The target is an acyl-CoA thioesterase from Xanthomonadales.

Target sequence: MNDATPAHCYRMELSPRWGDLDAMNHVNNATYLRYLEEARIQWLNDQDTAWFDADNAPVLASATVNYRMPIEYPSRIAIELFALRIGTSSLTIGHRILDAGNGALHGDGHVVVVWIDRGSGKSSPLPEGIRRAAEKIARAE

Starting nanobody, numbered sequentially along the chain: QVQLQESGGGLVQPGGSLRLSCAASGTPIQFFEWGWYRQAPGKERELVASIFFTEKTDYAESVEGRFTISRDNVKNTLYLQMNSLKPEDTAMYYCRDEDSESWGQGTQVTVSS

A model of the two together, with the target as the first chain:
Amino acid sequence: MNDATPAHCYRMELSPRWGDLDAMNHVNNATYLRYLEEARIQWLNDQDTAWFDADNAPVLASATVNYRMPIEYPSRIAIELFALRIGTSSLTIGHRILDAGNGALHGDGHVVVVWIDRGSGKSSPLPEGIRRAAEKIARAE
Amino acid sequence: QVQLQESGGGLVQPGGSLRLSCAASGTPIQFFEWGWYRQAPGKERELVASIFFTEKTDYAESVEGRFTISRDNVKNTLYLQMNSLKPEDTAMYYCRDEDSESWGQGTQVTVSS
Repeated sequence: MNDATPAHCYRMELSPRWGDLDAMNHVNNATYLRYLEEARIQWLNDQDTAWFDADNAPVLASATVNYRMPIEYPSRIAIELFALRIGTSSLTIGHRILDAGNGALHGDGHVVVVWIDRGSGKSSPLPEGIRRAAEKIARAE
Repeated sequence: QVQLQESGGGLVQPGGSLRLSCAASGTPIQFFEWGWYRQAPGKERELVASIFFTEKTDYAESVEGRFTISRDNVKNTLYLQMNSLKPEDTAMYYCRDEDSESWGQGTQVTVSS
């Protein structure tokens, strides 16, 4: 199956650990969220700019995962991230979880991240560097 | 994409109350900053109330204590409860999704003198 990567996306690969599995040799559904979190953190850490500070930090407001094909062990998976919406204070980050070798789709969905001012609890604008980074992985849909 | 429709305006006597509604589609109301604005004839739009992702609210000094912003995440609807209305509150009222910068069409509030 040609599971073409969007022209602009961030890609990370990982292998499930034995402990990630249920009794049916399937990665536990909650573990998908841990893999997706790791991909987002690596994307953010790869930028030349800080993504949080003492005053402003991102909060995960929503996460959606569709479970398509079970992930089995052993395997190698790829996580692709792309920006679906870039708002004043928010990012909606789409994701795909793929078999790294054959491109089979294991899962997809999105998360909503909102930057807030830590002291006031009000929304704060995306850091400039993060807005630019999100634009580089924006989906052209 | 984002569509906002205000309702609930009308004619009311001084001291009366109105509740404005803003039905939203194409955006989930619960995750973002929202505002109510008003525009009197010949004046610029002014922000009267804000509600944030954290549920914190802010109000313009002229309406504090009289107006209450709130939202219903199930109905995807923003509200403005307006009590103790004054002739100075006469204006077209608009809701705004601050994150997408989208505006509604407005609903007229007229407080008879």

All structures and binding outcomes here are computed predictions, and none has been measured experimentally.

## Variant 1: F32M, F52W

Note on F32M with F52W: predicted binding goes down sharply. In the starting design, F32 in CDR1 rests against target R85 and S90, and F52 in CDR2 lies against target K122. The variant has no reliable bound pose. Methionine gives up a flat ring and tryptophan needs more room, so either could spoil the fit. The starting design remains the working design.

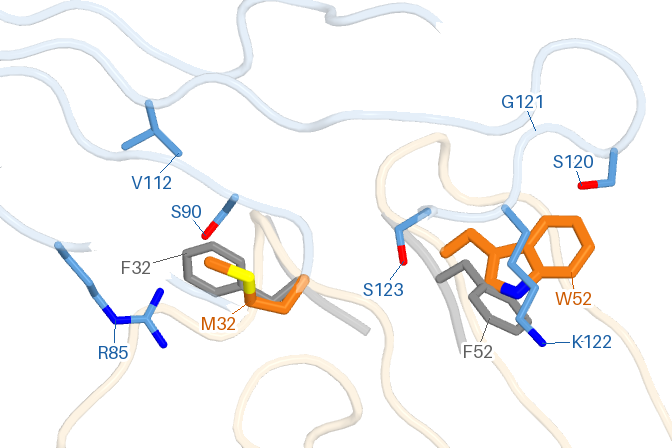
F52W and F32M near target R85, S90, V112 and S120 to S123, with old side chains gray, new ones orange and target residues blue. Dashes in these pictures mark polar contacts in a single prediction; a bond that most other predictions lack is treated as absent in the text.

## Variant 2: F52M, D58G, D99K

Predicted affinity for the F52M, D58G, D99K variant falls steeply. D58 in CDR2 forms a salt bridge with target K122. D99 in CDR3 forms another with target R85, sits against G87 and hydrogen bonds along the T88 to S90 loop. The changes remove both acids and the F52 ring, and put a positive charge where R85 may repel it. No dependable pose emerges, and all three are dropped.

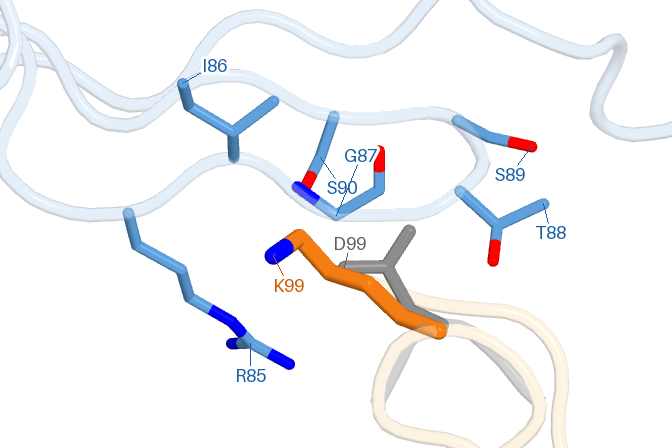
D99K laid onto the earlier design's pose, with target R85 through S90.

## Variant 3: T27S, D58V, D99T

Within the binder, the T27S, D58V and D99T changes greatly decrease predicted affinity for the target. T27 in CDR1 only grazes target R85, so serine seems a mild substitution. Valine and threonine, however, cannot replace the salt bridges to target K122 and R85. Those losses are plausible causes, but the variant finds no settled pose and the effects cannot be separated. The working design stands.

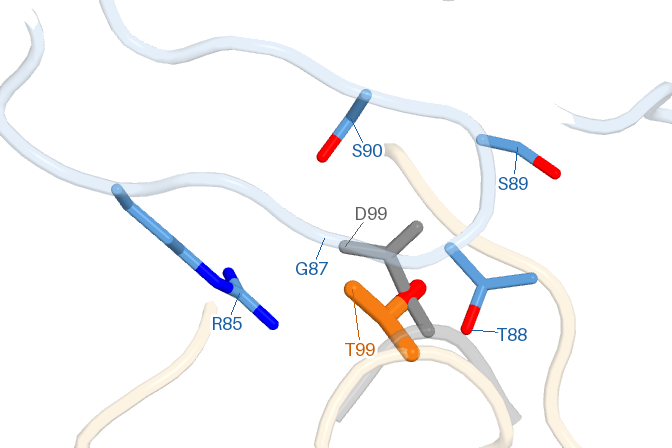
D99T laid onto the earlier design's pose, with target R85 and G87 through S90.

## Variant 4: F31I

The model says F31I leaves the strength of the interface about the same. F31 in CDR1 lies on target A61 and S62, while isoleucine contacts A61 and V112. This largely nonpolar patch of strand appears to accept a branched aliphatic side chain as readily as a ring. With no gain, F31 stays.

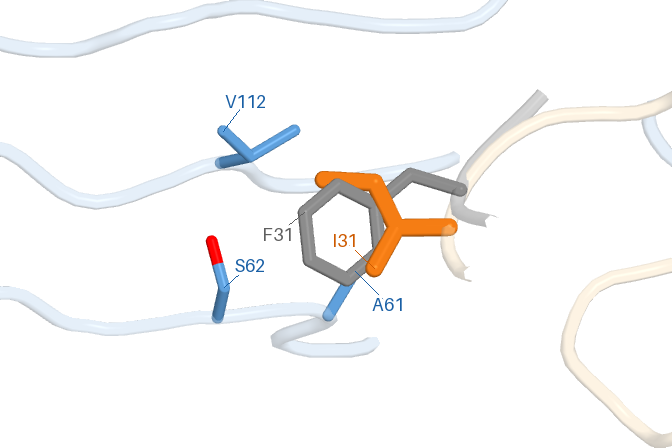
F31I beside target A61, S62 and V112.

## Variant 5: I29V, F53L

I29V with F53L — predicted call: better. Position 29 in CDR1 has no lasting target contact as either residue. In CDR2, F53 lies on target V59 and A61, whereas leucine reaches V114, which binder F32 now also touches. The smaller side chain may let the binder settle more closely onto this hydrophobic strand, though an indirect effect of V29 is possible. Both changes enter the working design.

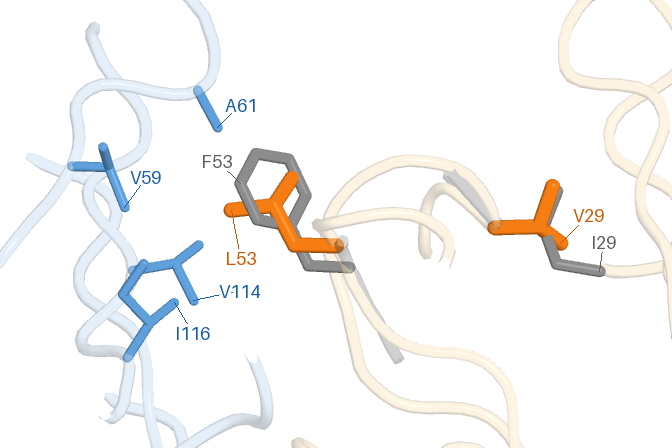
F53L and I29V, with target V59, A61, V114 and I116.

## Variant 6: F52K, D99P

Note on F52K with D99P: predicted binding drops heavily. Lysine puts a positive charge where F52 meets target K122. Proline removes the acid that pairs with target R85, along with a backbone NH that could donate a hydrogen bond to the neighboring target loop. Either might explain why the variant cannot be placed with confidence. Neither is kept.

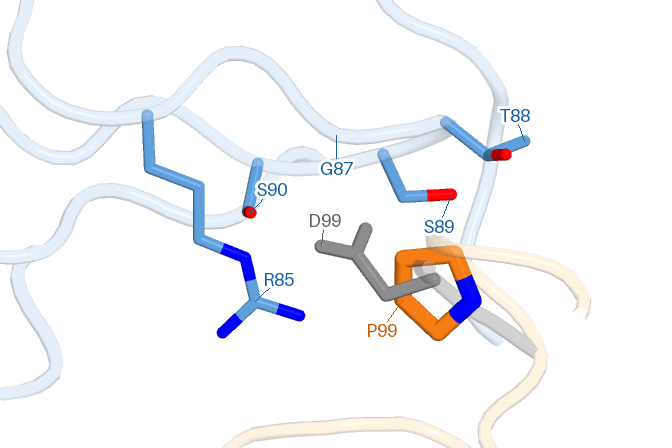
D99P laid onto the earlier design's pose, with target R85 and G87 through S90.

## Variant 7: F52N

Predicted affinity for the F52N variant goes far down. This change alone is enough to leave no reliable pose. The phenyl ring offers a broad nonpolar face to the long side chain of target K122, which small, polar asparagine cannot supply. The earlier variants with tryptophan, methionine and lysine fit a preference for phenylalanine, although each carries other changes. F52 stays.

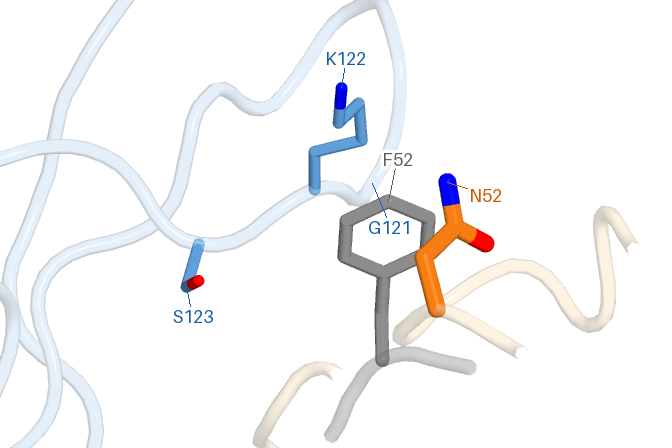
F52N beside target G121, K122 and S123.

## Variant 8: D58N

Within the binder, the D58N change decreases predicted affinity for the target. The salt bridge to target K122 gives way to a glancing contact. Asparagine is nearly the same size as aspartate but neutral, so the charge is probably what matters. The penalty is plain, though smaller than for F52N, and the working design retains D58.

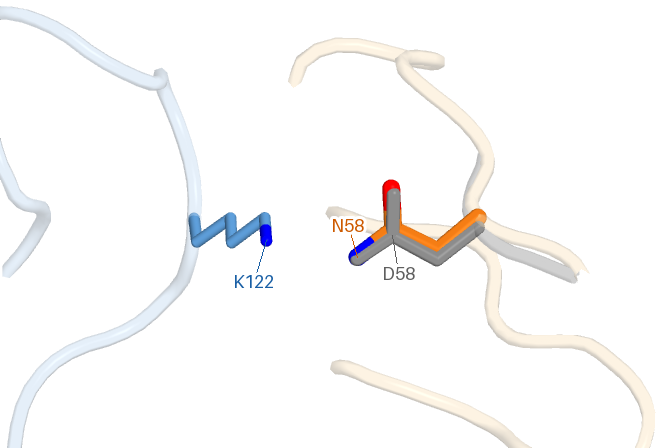
D58N beside target K122.

## Variant 9: D99T

The model says D99T greatly weakens the interface with the target. Aspartate both pairs with target R85 and takes part in a hydrogen bond network with T88, S89 and S90. With threonine, no trustworthy pose remains. A hydroxyl on a branched side chain seems a poor substitute for the carboxylate, and this change could by itself account for the result of variant 3. D99 is retained.

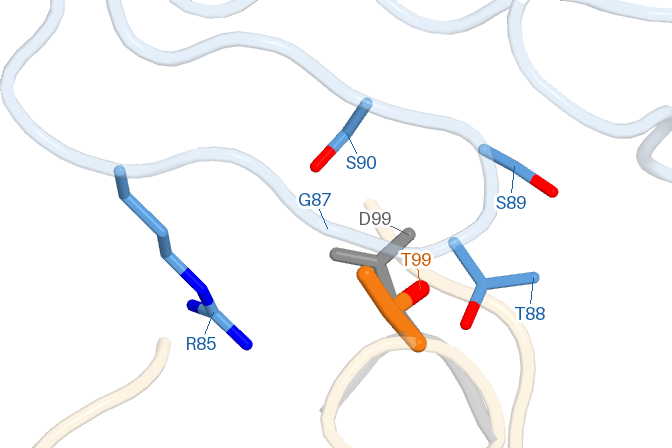
D99T laid onto the earlier design's pose, with target R85 and G87 through S90.

## Variant 10: T27D

T27D — predicted call: no real difference. Threonine only brushes target R85, while aspartate forms a salt bridge with it. The new contact brings no evident benefit, perhaps because R85 already pairs with binder D99, or because drawing another charge out of water offsets the attraction. The working design keeps T27.

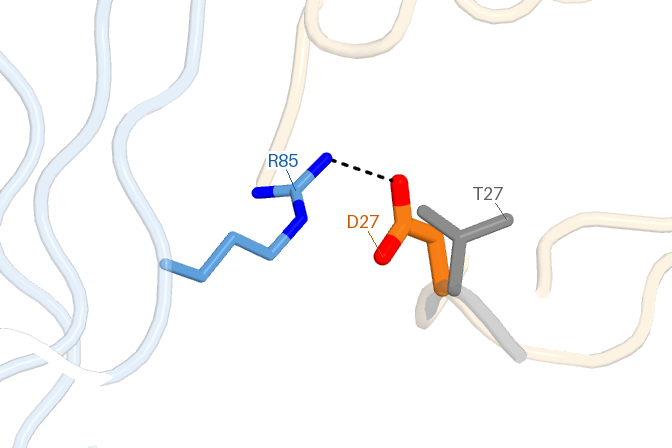
T27D beside target R85.

## Variant 11: F52I, L53D

Note on F52I with L53D: predicted binding goes down by a wide margin. Isoleucine removes the flat ring from target K122, and aspartate puts a charge where L53 meets the nonpolar target V114. Both look unfavorable, but no convincing pose is found and neither change is isolated. Both are discarded.

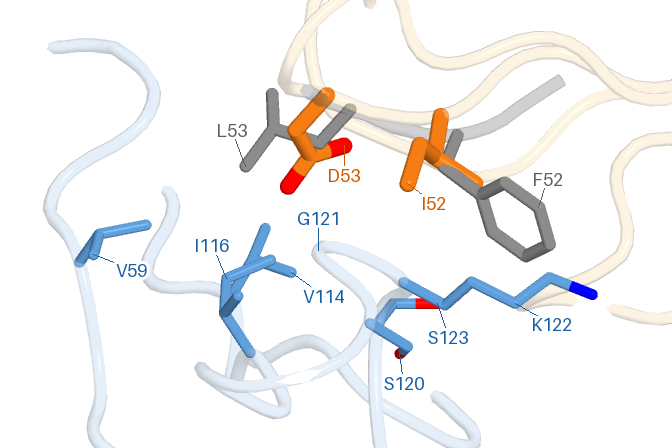
F52I and L53D, with target V59, V114, I116 and S120 through S123.

## Variant 12: E33L, L53N

Predicted affinity for the E33L, L53N variant is much lower. E33 in CDR1 makes only slight contact with target S123, and leucine removes its charge and hydrogen bonding capacity. Asparagine makes position 53 polar beside target V114. The variant has no dependable pose. This fits a nonpolar preference at 53, but losing E33 could matter as much. The working design is unchanged.

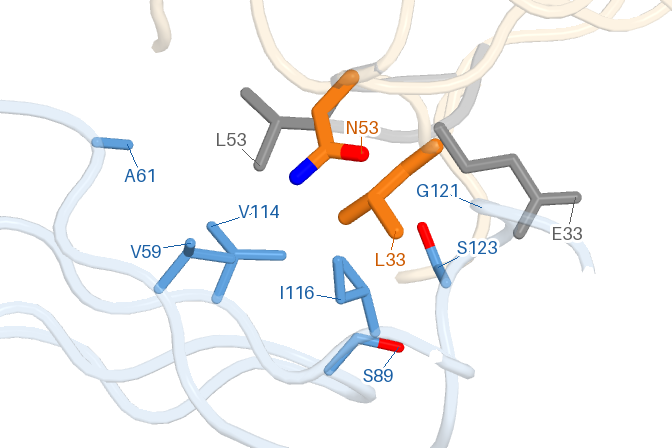
L53N and E33L laid onto the earlier design's pose, with target V59, A61, S89, V114, I116, G121 and S123.

## Variant 13: T54Y

Within the binder, the T54Y change increases predicted affinity for the target. T54 in CDR2 sits against target G121 and hydrogen bonds to its backbone. Tyrosine gives this up and only skims target V59, while binder L53 loses V114. However, binder E33 now lies against target K122, forms a salt bridge with it and hydrogen bonds to the S123 backbone. The benefit therefore seems indirect, arising from a shift that engages E33. Y54 joins the working design.

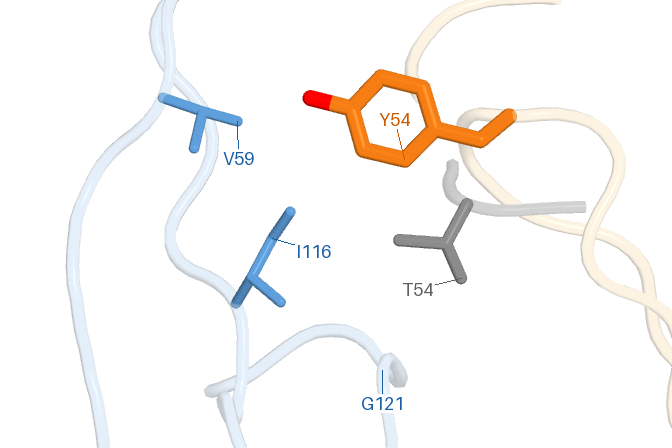
T54Y, with target V59, I116 and G121.

## Variant 14: F32Y, W34H, E55D

The model says F32Y, W34H and E55D together strengthen the interface with the target. F32 contacts target R85, S90, V112 and V114. Tyrosine keeps the last three and hydrogen bonds to R85, while binder D99 loses its hydrogen bond to the T88 backbone but keeps its backbone-to-backbone one. Position 34 in CDR1 and position 55 in CDR2 make no persistent target contact before or after. The new hydroxyl is a plausible contributor, but its share is untested. All three changes are carried forward.

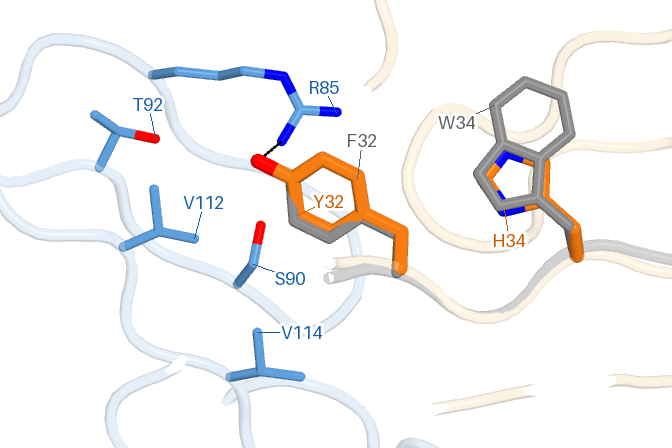
F32Y and W34H, with target R85, S90, T92, V112 and V114.

## Variant 15: E33Q, K56G, D99T

E33Q with K56G and D99T — predicted call: far worse. Glutamine cannot keep the E33 salt bridge to target K122, glycine removes the CDR2 side chain resting on target G121, and threonine takes the acid away from target R85. No reliable pose results. Since D99T alone is so damaging in variant 9, this says little about the other two changes. None is kept.

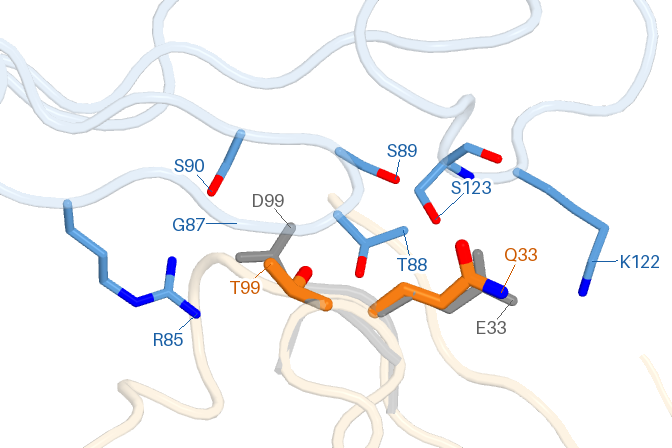
D99T and E33Q laid onto the earlier design's pose, with target R85, G87 through S90, K122 and S123.

## What the predictions favor

The best design is variant 14, carrying I29V, F32Y, W34H, F53L, T54Y and E55D. Its interface is modelled with confidence, and its predicted binding is far better than that of the starting design.

Final sequence: QVQLQESGGGLVQPGGSLRLSCAASGTPVQFYEHGWYRQAPGKERELVASIFLYDKTDYAESVEGRFTISRDNVKNTLYLQMNSLKPEDTAMYYCRDEDSESWGQGTQVTVSS

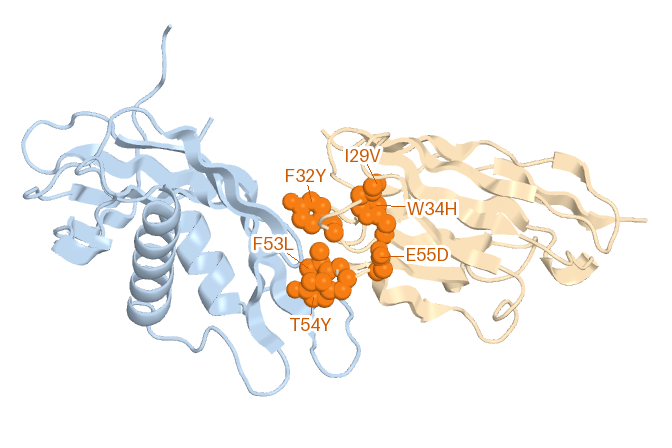
The whole final complex, with the target pale blue, the binder pale orange and side chains that differ from the start as orange spheres.

The predictions favor a binder that covers the target's hydrophobic strands and brings acids to the basic residues R85 and K122. On the R85 side, binder position 99 favors aspartate, which combines a salt bridge with hydrogen bonds to the target's T88 to S90 loop. Binder E101 adds a hydrogen bond to target T88.

Target K122 is held by salt bridges from binder E33 and D58, a hydrogen bond from S50 and the ring of F52. That ring also contacts target V114, I116 and S123. Single changes support both the phenylalanine at 52 and the charge at 58, while the case for E33 rests mainly on its contacts.

Over the strands, binder position 31 accepts phenylalanine or isoleucine against target A61 and V112. Binder Y32 offers a ring to target V112 and V114 and a hydroxyl to R85, and binder L53 supplies a nonpolar contact with target I116. Tyrosine is favored over threonine at binder position 54, apparently through its effect on other contacts.

The predictions argue against replacing binder D99 or F52, neutralizing D58 and, less firmly, making position 53 polar. An extra salt bridge is no guarantee of improvement, as the acid at binder position 27 shows.